# Interface mutations in a nanobody against an Arthrobacter DUF2695 domain-containing protein

Target, Arthrobacter DUF2695 domain-containing protein: MDDQQVPDIEGQLRLLSDQLTLPKPGECLLCYTYRMLEFGCNGLIWARHYRDLMAPRATGLEARLAAKGGYCDCEIFANGYEPNADLWDPGGYCAEHQPDPLPPCQQVRRGSTQPCRLWRPRWRPPGGRVYRWW

Starting nanobody binder, numbered sequentially: EVQLQASGGGFVQPGGSLRLSCAASGATFGVLIMGWFRQAPGKEREFVSAIFRKSGDGHYYADSVKGRFTISRDNSKNTVYLQMNSLRAEDTATYYCAWLTLESSGEYKVYWGQGTQVTVSS

Computed backbone of the complex, before any changes:
Amino acid sequence: MDDQQVPDIEGQLRLLSDQLTLPKPGECLLCYTYRMLEFGCNGLIWARHYRDLMAPRATGLEARLAAKGGYCDCEIFANGYEPNADLWDPGGYCAEHQPDPLPPCQQVRRGSTQPCRLWRPRWRPPGGRVYRWW
Amino acid sequence: EVQLQASGGGFVQPGGSLRLSCAASGATFGVLIMGWFRQAPGKEREFVSAIFRKSGDGHYYADSVKGRFTISRDNSKNTVYLQMNSLRAEDTATYYCAWLTLESSGEYKVYWGQGTQVTVSS
């Protein structure tokens, strides 16, 4: 790590931040966004950061995520996608279980915004809501 | 927008200790790195220490303070601390905290606190 004095202090902080926020090679949008949530959720900042670096032609990303209820980075997981339980279980529903950590991303093709196999779309129940009025 | 308040500076003899605090108010979403810098009169501001906001991640120190200073954080209070032990005259400076965020625009922004003076008598 850089222990040396640098004249552009703000530039040094930005370089260190880039190391923290760069997607890994082959990393899918969801694995990236999931691990970035520890830094917080403010709109789609992580999903857009991924797109700008890894999939710049995916200009419809925000609309696709919103169609699945993902208006911010955390809603992507609350509404749109869930862990593939066949591969891992992040836990968090029981204090007596230790959650599985996020496994290594199973990777996607360059330019893709699709999830890897660690994720699957949340199932939407068939049928409609019963709307009751007088 | 983040506003930072640094405190804990003072007058201390060589070999003494001080604990600096930097508390943030306002929105802290997107904060990545929280750090301390110092500036002695007539010198450029220099890096002292930094800590990632993410739990379990790295702590960084300038060579001149390794082993003597310890950075820590309390994310529930939006506060970062610098425990300064074995203070020396050359540690005399105004100490500034800085927090780096990734803004919703996709741009990085650095927020600076007001300085707190540390004076170590020779």

All structures and binding changes described here are computed predictions, not experimental observations.

## Mutant 1

The binder's F at position 52 (CDR2) becomes M, and V at position 110 (CDR3) becomes Y. F52 contacts target L16 and L20, and V110 contacts target E10 and L13. Predicted binding is worse than that of the incumbent, here the starting design. No reliable bound arrangement emerges, so neither mutation can be singled out.

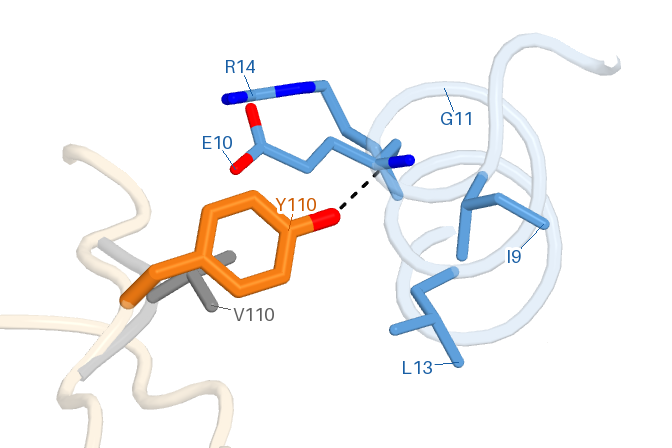
V to Y at position 110 beside target E10, L13 and R14, with the old side chain gray, the new one orange and target residues blue. Here and below, any dashes link polar atoms that lie close in one sampled model; some don't hold up in repeat predictions, and the text doesn't count them.

## Mutant 2

F to I at position 52 alone alters the residue against target L16 and L20. The prediction shows essentially no change, and the incumbent stays. I52 touches only L20, suggesting that the ring's reach to L16 is dispensable.

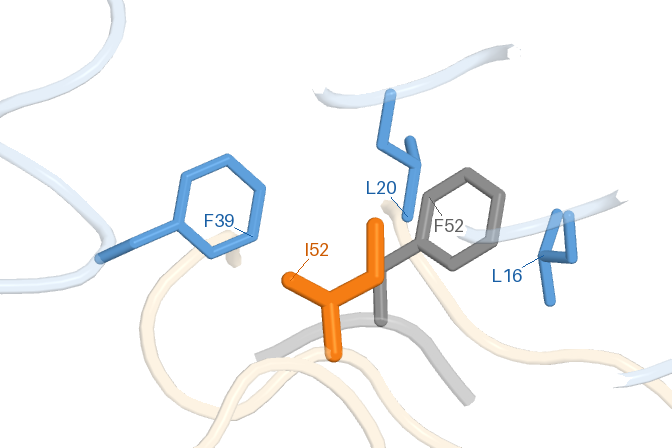
F to I at position 52, with target L16, L20 and F39.

## Mutant 3

L to V at position 100 shortens a CDR3 side chain that meets target L13 and R14. The mutant is predicted to bind more strongly and becomes the incumbent. V100 retains only L13. A compact, branched side chain may sit more comfortably against this helix, although the contacts alone do not explain the gain.

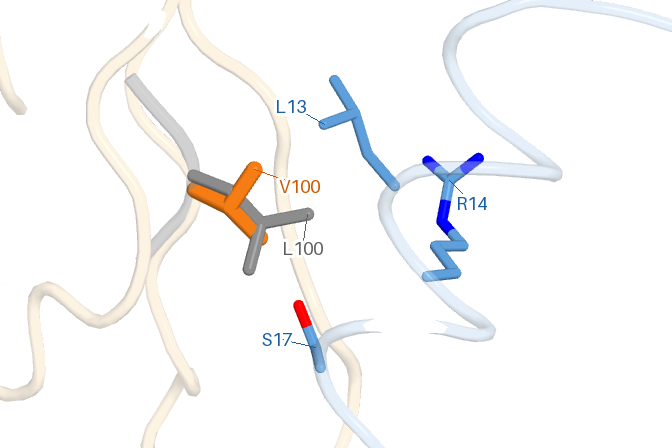
L to V at position 100, with target L13, R14 and S17.

## Mutant 4

F to R at position 52, beside target L16 and L20, accompanies Y to W at position 108 in CDR3. Y108 lies along target R14, S17 and D18, hydrogen bonding to all three and to T21. The modelled interaction is severely undermined. R52 brings a charge against L20, while W108 loses the bonds to S17 and T21. Either could be responsible.

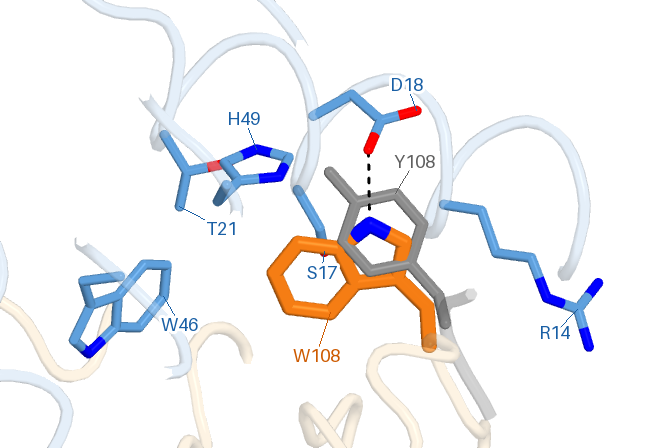
Y to W at position 108, with target R14, S17, D18 and T21.

## Mutant 5

L to Y at position 32 (CDR1) is paired with F to I at position 52. L32 touches target S17, T21, F39 and W46, and F52 touches target L16 and L20. Binding is computed to be worse than the incumbent's. Y32 adds a hydrogen bond to S17 and I52 trades L16 for F39, but binder K54 and Y108 each lose a contact. Since I52 was neutral earlier, crowding by tyrosine is the likelier cause.

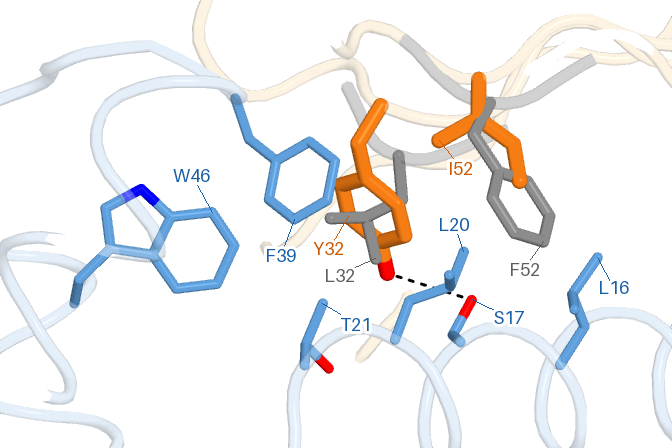
L to Y at position 32 and F to I at position 52, with target S17, L20, F39 and W46.

## Mutant 6

L to D at position 32 replaces the leucine among target S17, T21, F39 and W46. The predicted result is a regression. D32 holds no stable contact, and binder Y108 loses a hydrogen bond to target D18. A short, charged side chain probably suits this partly aromatic surface poorly.

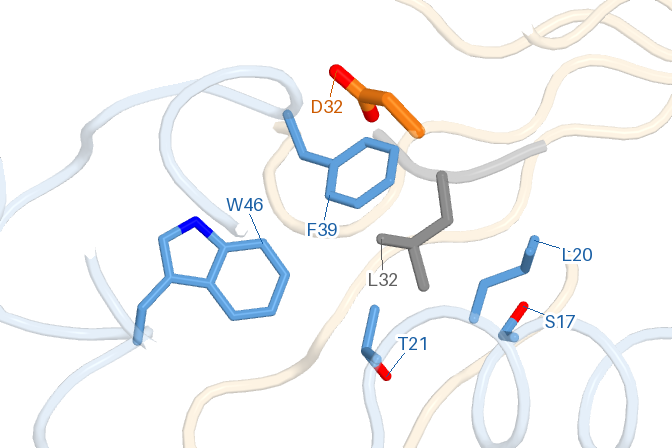
L to D at position 32, with target S17, T21, F39 and W46.

## Mutant 7

F to L at position 29 (CDR1) comes with L to Q at position 102 (CDR3). F29 rests on target N42, and L102 on target I45, W46 and H49. This mutant is expected to bind less strongly than the incumbent. L29 keeps N42, whereas Q102 loses H49. A polar amide on a largely hydrophobic patch is a plausible cause, though it is not tested alone.

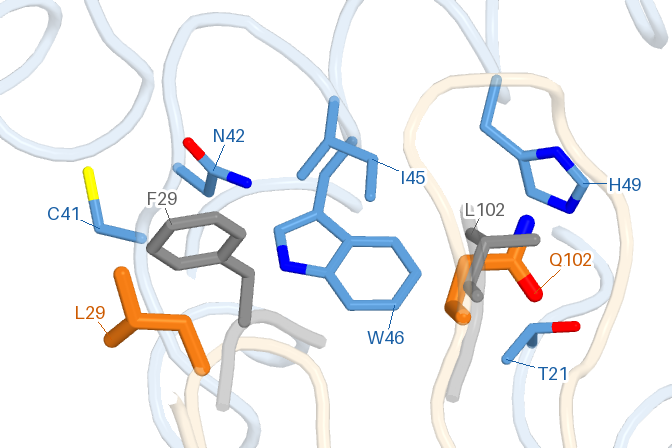
L to Q at position 102 and F to L at position 29, with target N42, I45, W46 and H49.

## Mutant 8

G to N at position 30 adds a side chain where CDR1 only grazes target F39. The predicted interaction is reinforced, making this the incumbent. N30 hydrogen bonds to the backbone of target F39 and G40 and lies against I45 and W46. Anchoring to this loop apparently outweighs contacts lost by binder F52, R53 and K54.

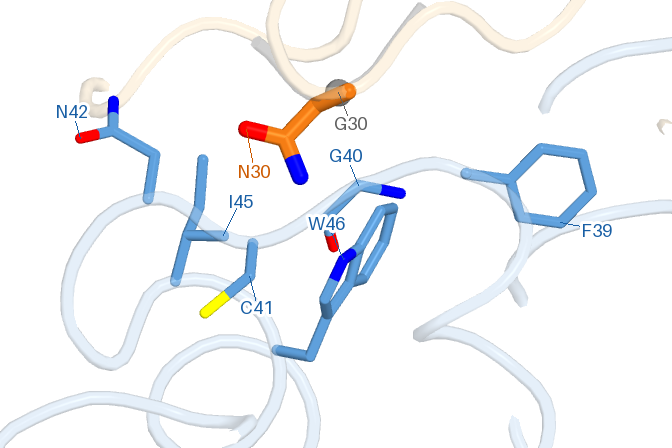
G to N at position 30, with target F39, G40, I45 and W46.

## Mutant 9

L to G at position 102 removes the side chain covering target I45, W46 and H49. Modelled binding is far worse than the incumbent's. G102 makes no lasting contact, so hydrophobic coverage of this patch appears important. Glycine may also loosen CDR3.

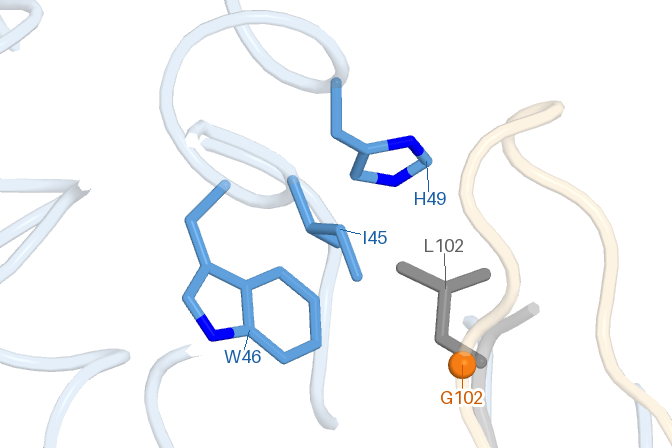
L to G at position 102, with target I45, W46 and H49.

## Mutant 10

Y to H at position 108 changes the ring that lies on target R14 and hydrogen bonds to S17, D18 and T21. The calculation gives a regression. H108 bonds to R14 and S17 but no longer to D18 or T21, and binder N30 loses its backbone bond to target F39. Histidine probably cannot match the reach of the tyrosine hydroxyl.

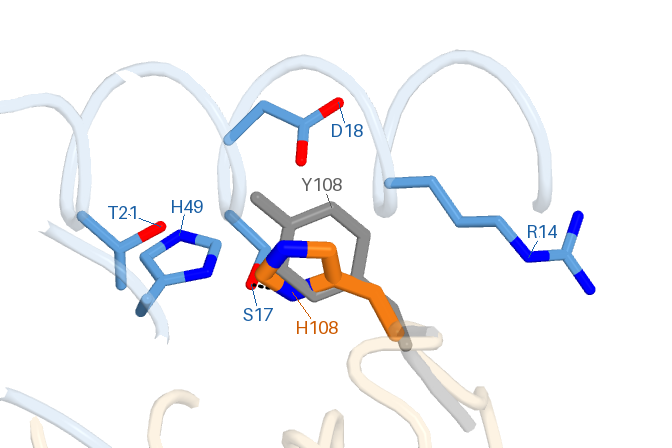
Y to H at position 108, with target R14, S17, D18 and T21.

## Mutant 11

V to D at position 110 alters the residue touching target E10 and L13. The mutant is predicted to bind much less strongly. D110 forms a salt bridge with target R14 but sits near the negative E10, and binder W112 loses its hydrogen bond to E10. Repulsion and lost nonpolar contact likely outweigh the new pairing.

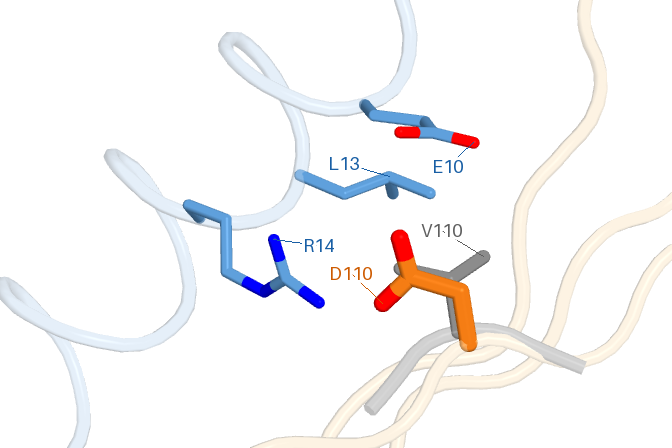
V to D at position 110, with target E10, L13 and R14.

## Mutant 12

I to F at position 33 enlarges a CDR1 residue seated among target L13, L16, S17 and L20. The computed interaction is undermined. F33 keeps the three leucines but loses S17, and binder V110 parts from target E10. The ring may be too bulky for a close fit.

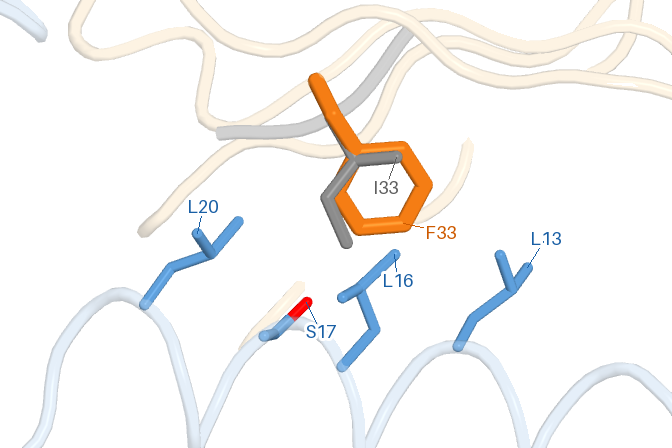
I to F at position 33, with target L13, L16, S17 and L20.

## Mutant 13

V to S at position 31 changes a CDR1 residue whose backbone hydrogen bonds to that of target F39. Predicted binding is worse than the incumbent's. S31 scarcely reaches F39, although binder F52 and K54 regain contacts. The lost bond needs no side chain, so valine may act indirectly by shaping the loop.

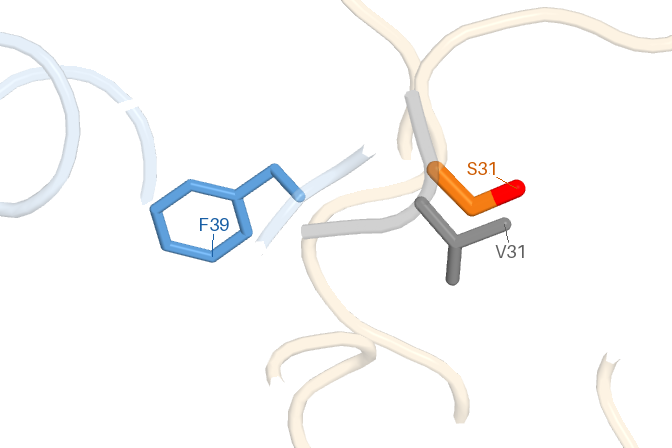
V to S at position 31, with target F39.

## Mutant 14

F to L at position 29, on target N42, joins V to I at position 110, on target E10 and L13. The prediction is an improvement, and both mutations enter the incumbent. L29 still meets N42, while I110 extends to target R14. That additional uncharged contact may explain the gain, but neither mutation is isolated.

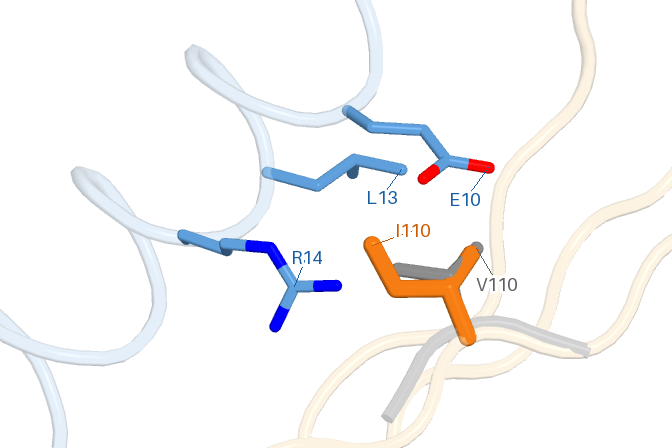
V to I at position 110, with target E10, L13 and R14.

## Mutant 15

I to K at position 33 replaces the residue against target L13, L16, S17 and L20. This mutant is expected to bind far less strongly, and no dependable complex is obtained. Burying a charge among three leucines is probably too costly.

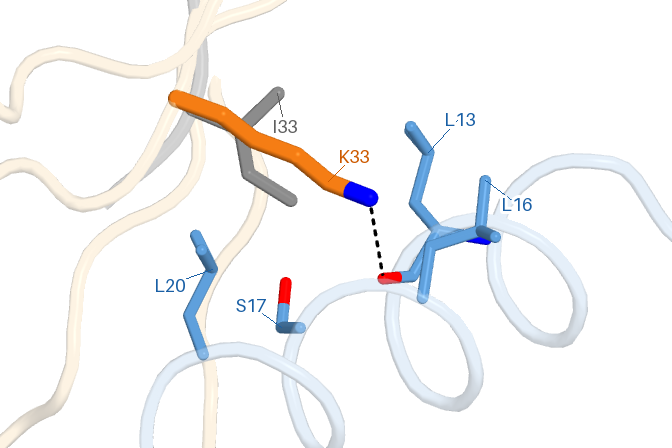
I to K at position 33, with target L13, L16, S17 and L20.

## Mutant 16

V to T at position 100 swaps a methyl for a hydroxyl in the residue touching target L13. The modelled interaction is weakened. T100 only brushes L13 and S17, and binder I33 also loses L13. Because the two side chains have similar shapes, polarity is the likely problem.

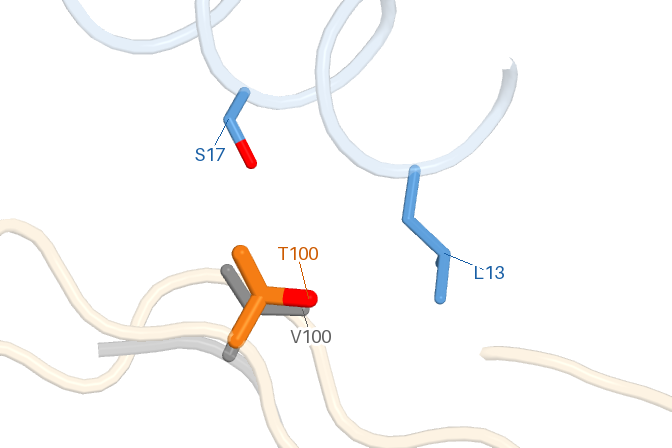
V to T at position 100, with target L13 and S17.

## Mutant 17

L to F at position 102 enlarges a side chain now contacting target I45 and W46. Predicted binding is better, and the mutant becomes the incumbent. F102 also reaches target H49, and binder N30 gains a hydrogen bond to the backbone of target F39. A broad ring plausibly covers this aromatic patch more fully.

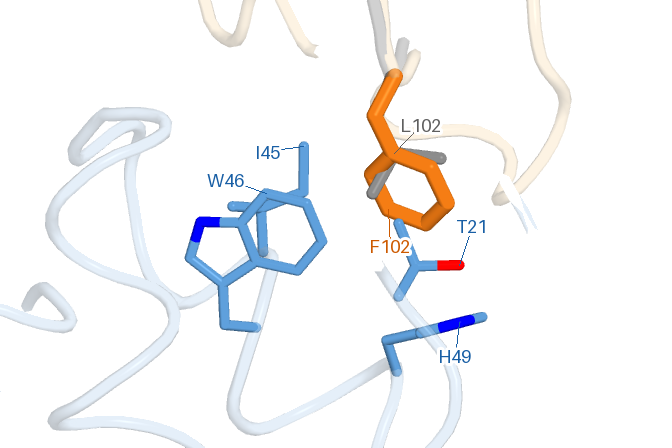
L to F at position 102, with target I45, W46 and H49.

## Mutant 18

L to R at position 29, on target N42, is combined with F to L at position 102, on target I45, W46 and H49. The computed outcome is a regression. R29 adds a hydrogen bond to N42 and L102 touches all three partners, but binder N30 loses its bond to target F39. Undoing the preceding gain could account for this, leaving arginine's effect uncertain.

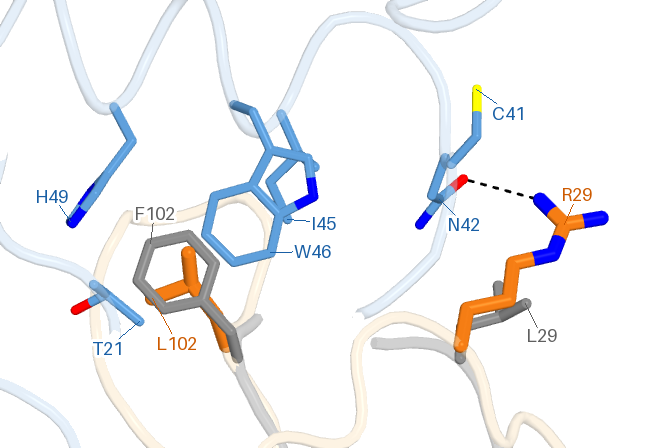
F to L at position 102 and L to R at position 29, with target N42, I45, W46 and H49.

## Final design and target preferences

Mutant 17 is the best overall, carrying L29, N30, V100, F102 and I110. Its interface is modelled with confidence, and its predicted binding is far better than the starting design's.

Final sequence: EVQLQASGGGFVQPGGSLRLSCAASGATLNVLIMGWFRQAPGKEREFVSAIFRKSGDGHYYADSVKGRFTISRDNSKNTVYLQMNSLRAEDTATYYCAWVTFESSGEYKIYWGQGTQVTVSS

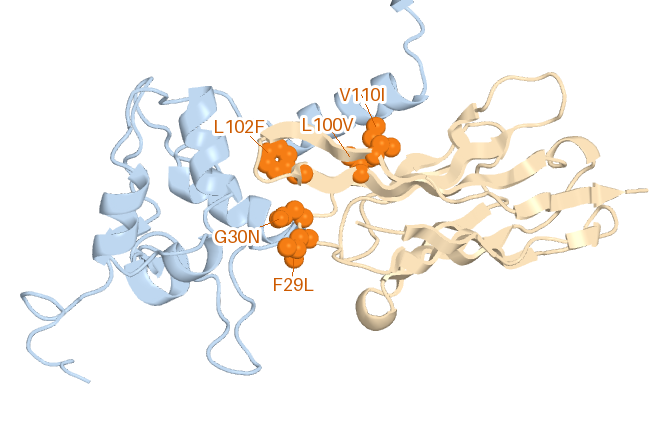
The final complex, with the target pale blue, the binder pale orange and side chains differing from the start as orange spheres.

The predictions favor aliphatic side chains along the target helix bearing L13, L16 and L20: isoleucine at binder position 33, valine at 100, leucine at 32 and probably isoleucine at 110. Position 52 accepts phenylalanine or isoleucine. Binder F37, Y60 and W112, never varied, add framework contacts to the same helix.

The target's I45, W46 and H49 patch favors a large hydrophobic residue at binder position 102, with phenylalanine the best tried. The preferred polar contacts come from binder Y108, reaching target D18 and T21, and from binder N30, meeting the backbone of target F39 and G40, with valine retained at 31.

The predictions disfavor charge at binder positions 32, 33 and 110, hydroxyl-bearing replacements at 31 and 100, bulky rings at 33 and probably 32, and glycine at 102. A new hydrogen bond or salt bridge appears not to compensate for disturbing the surrounding fit.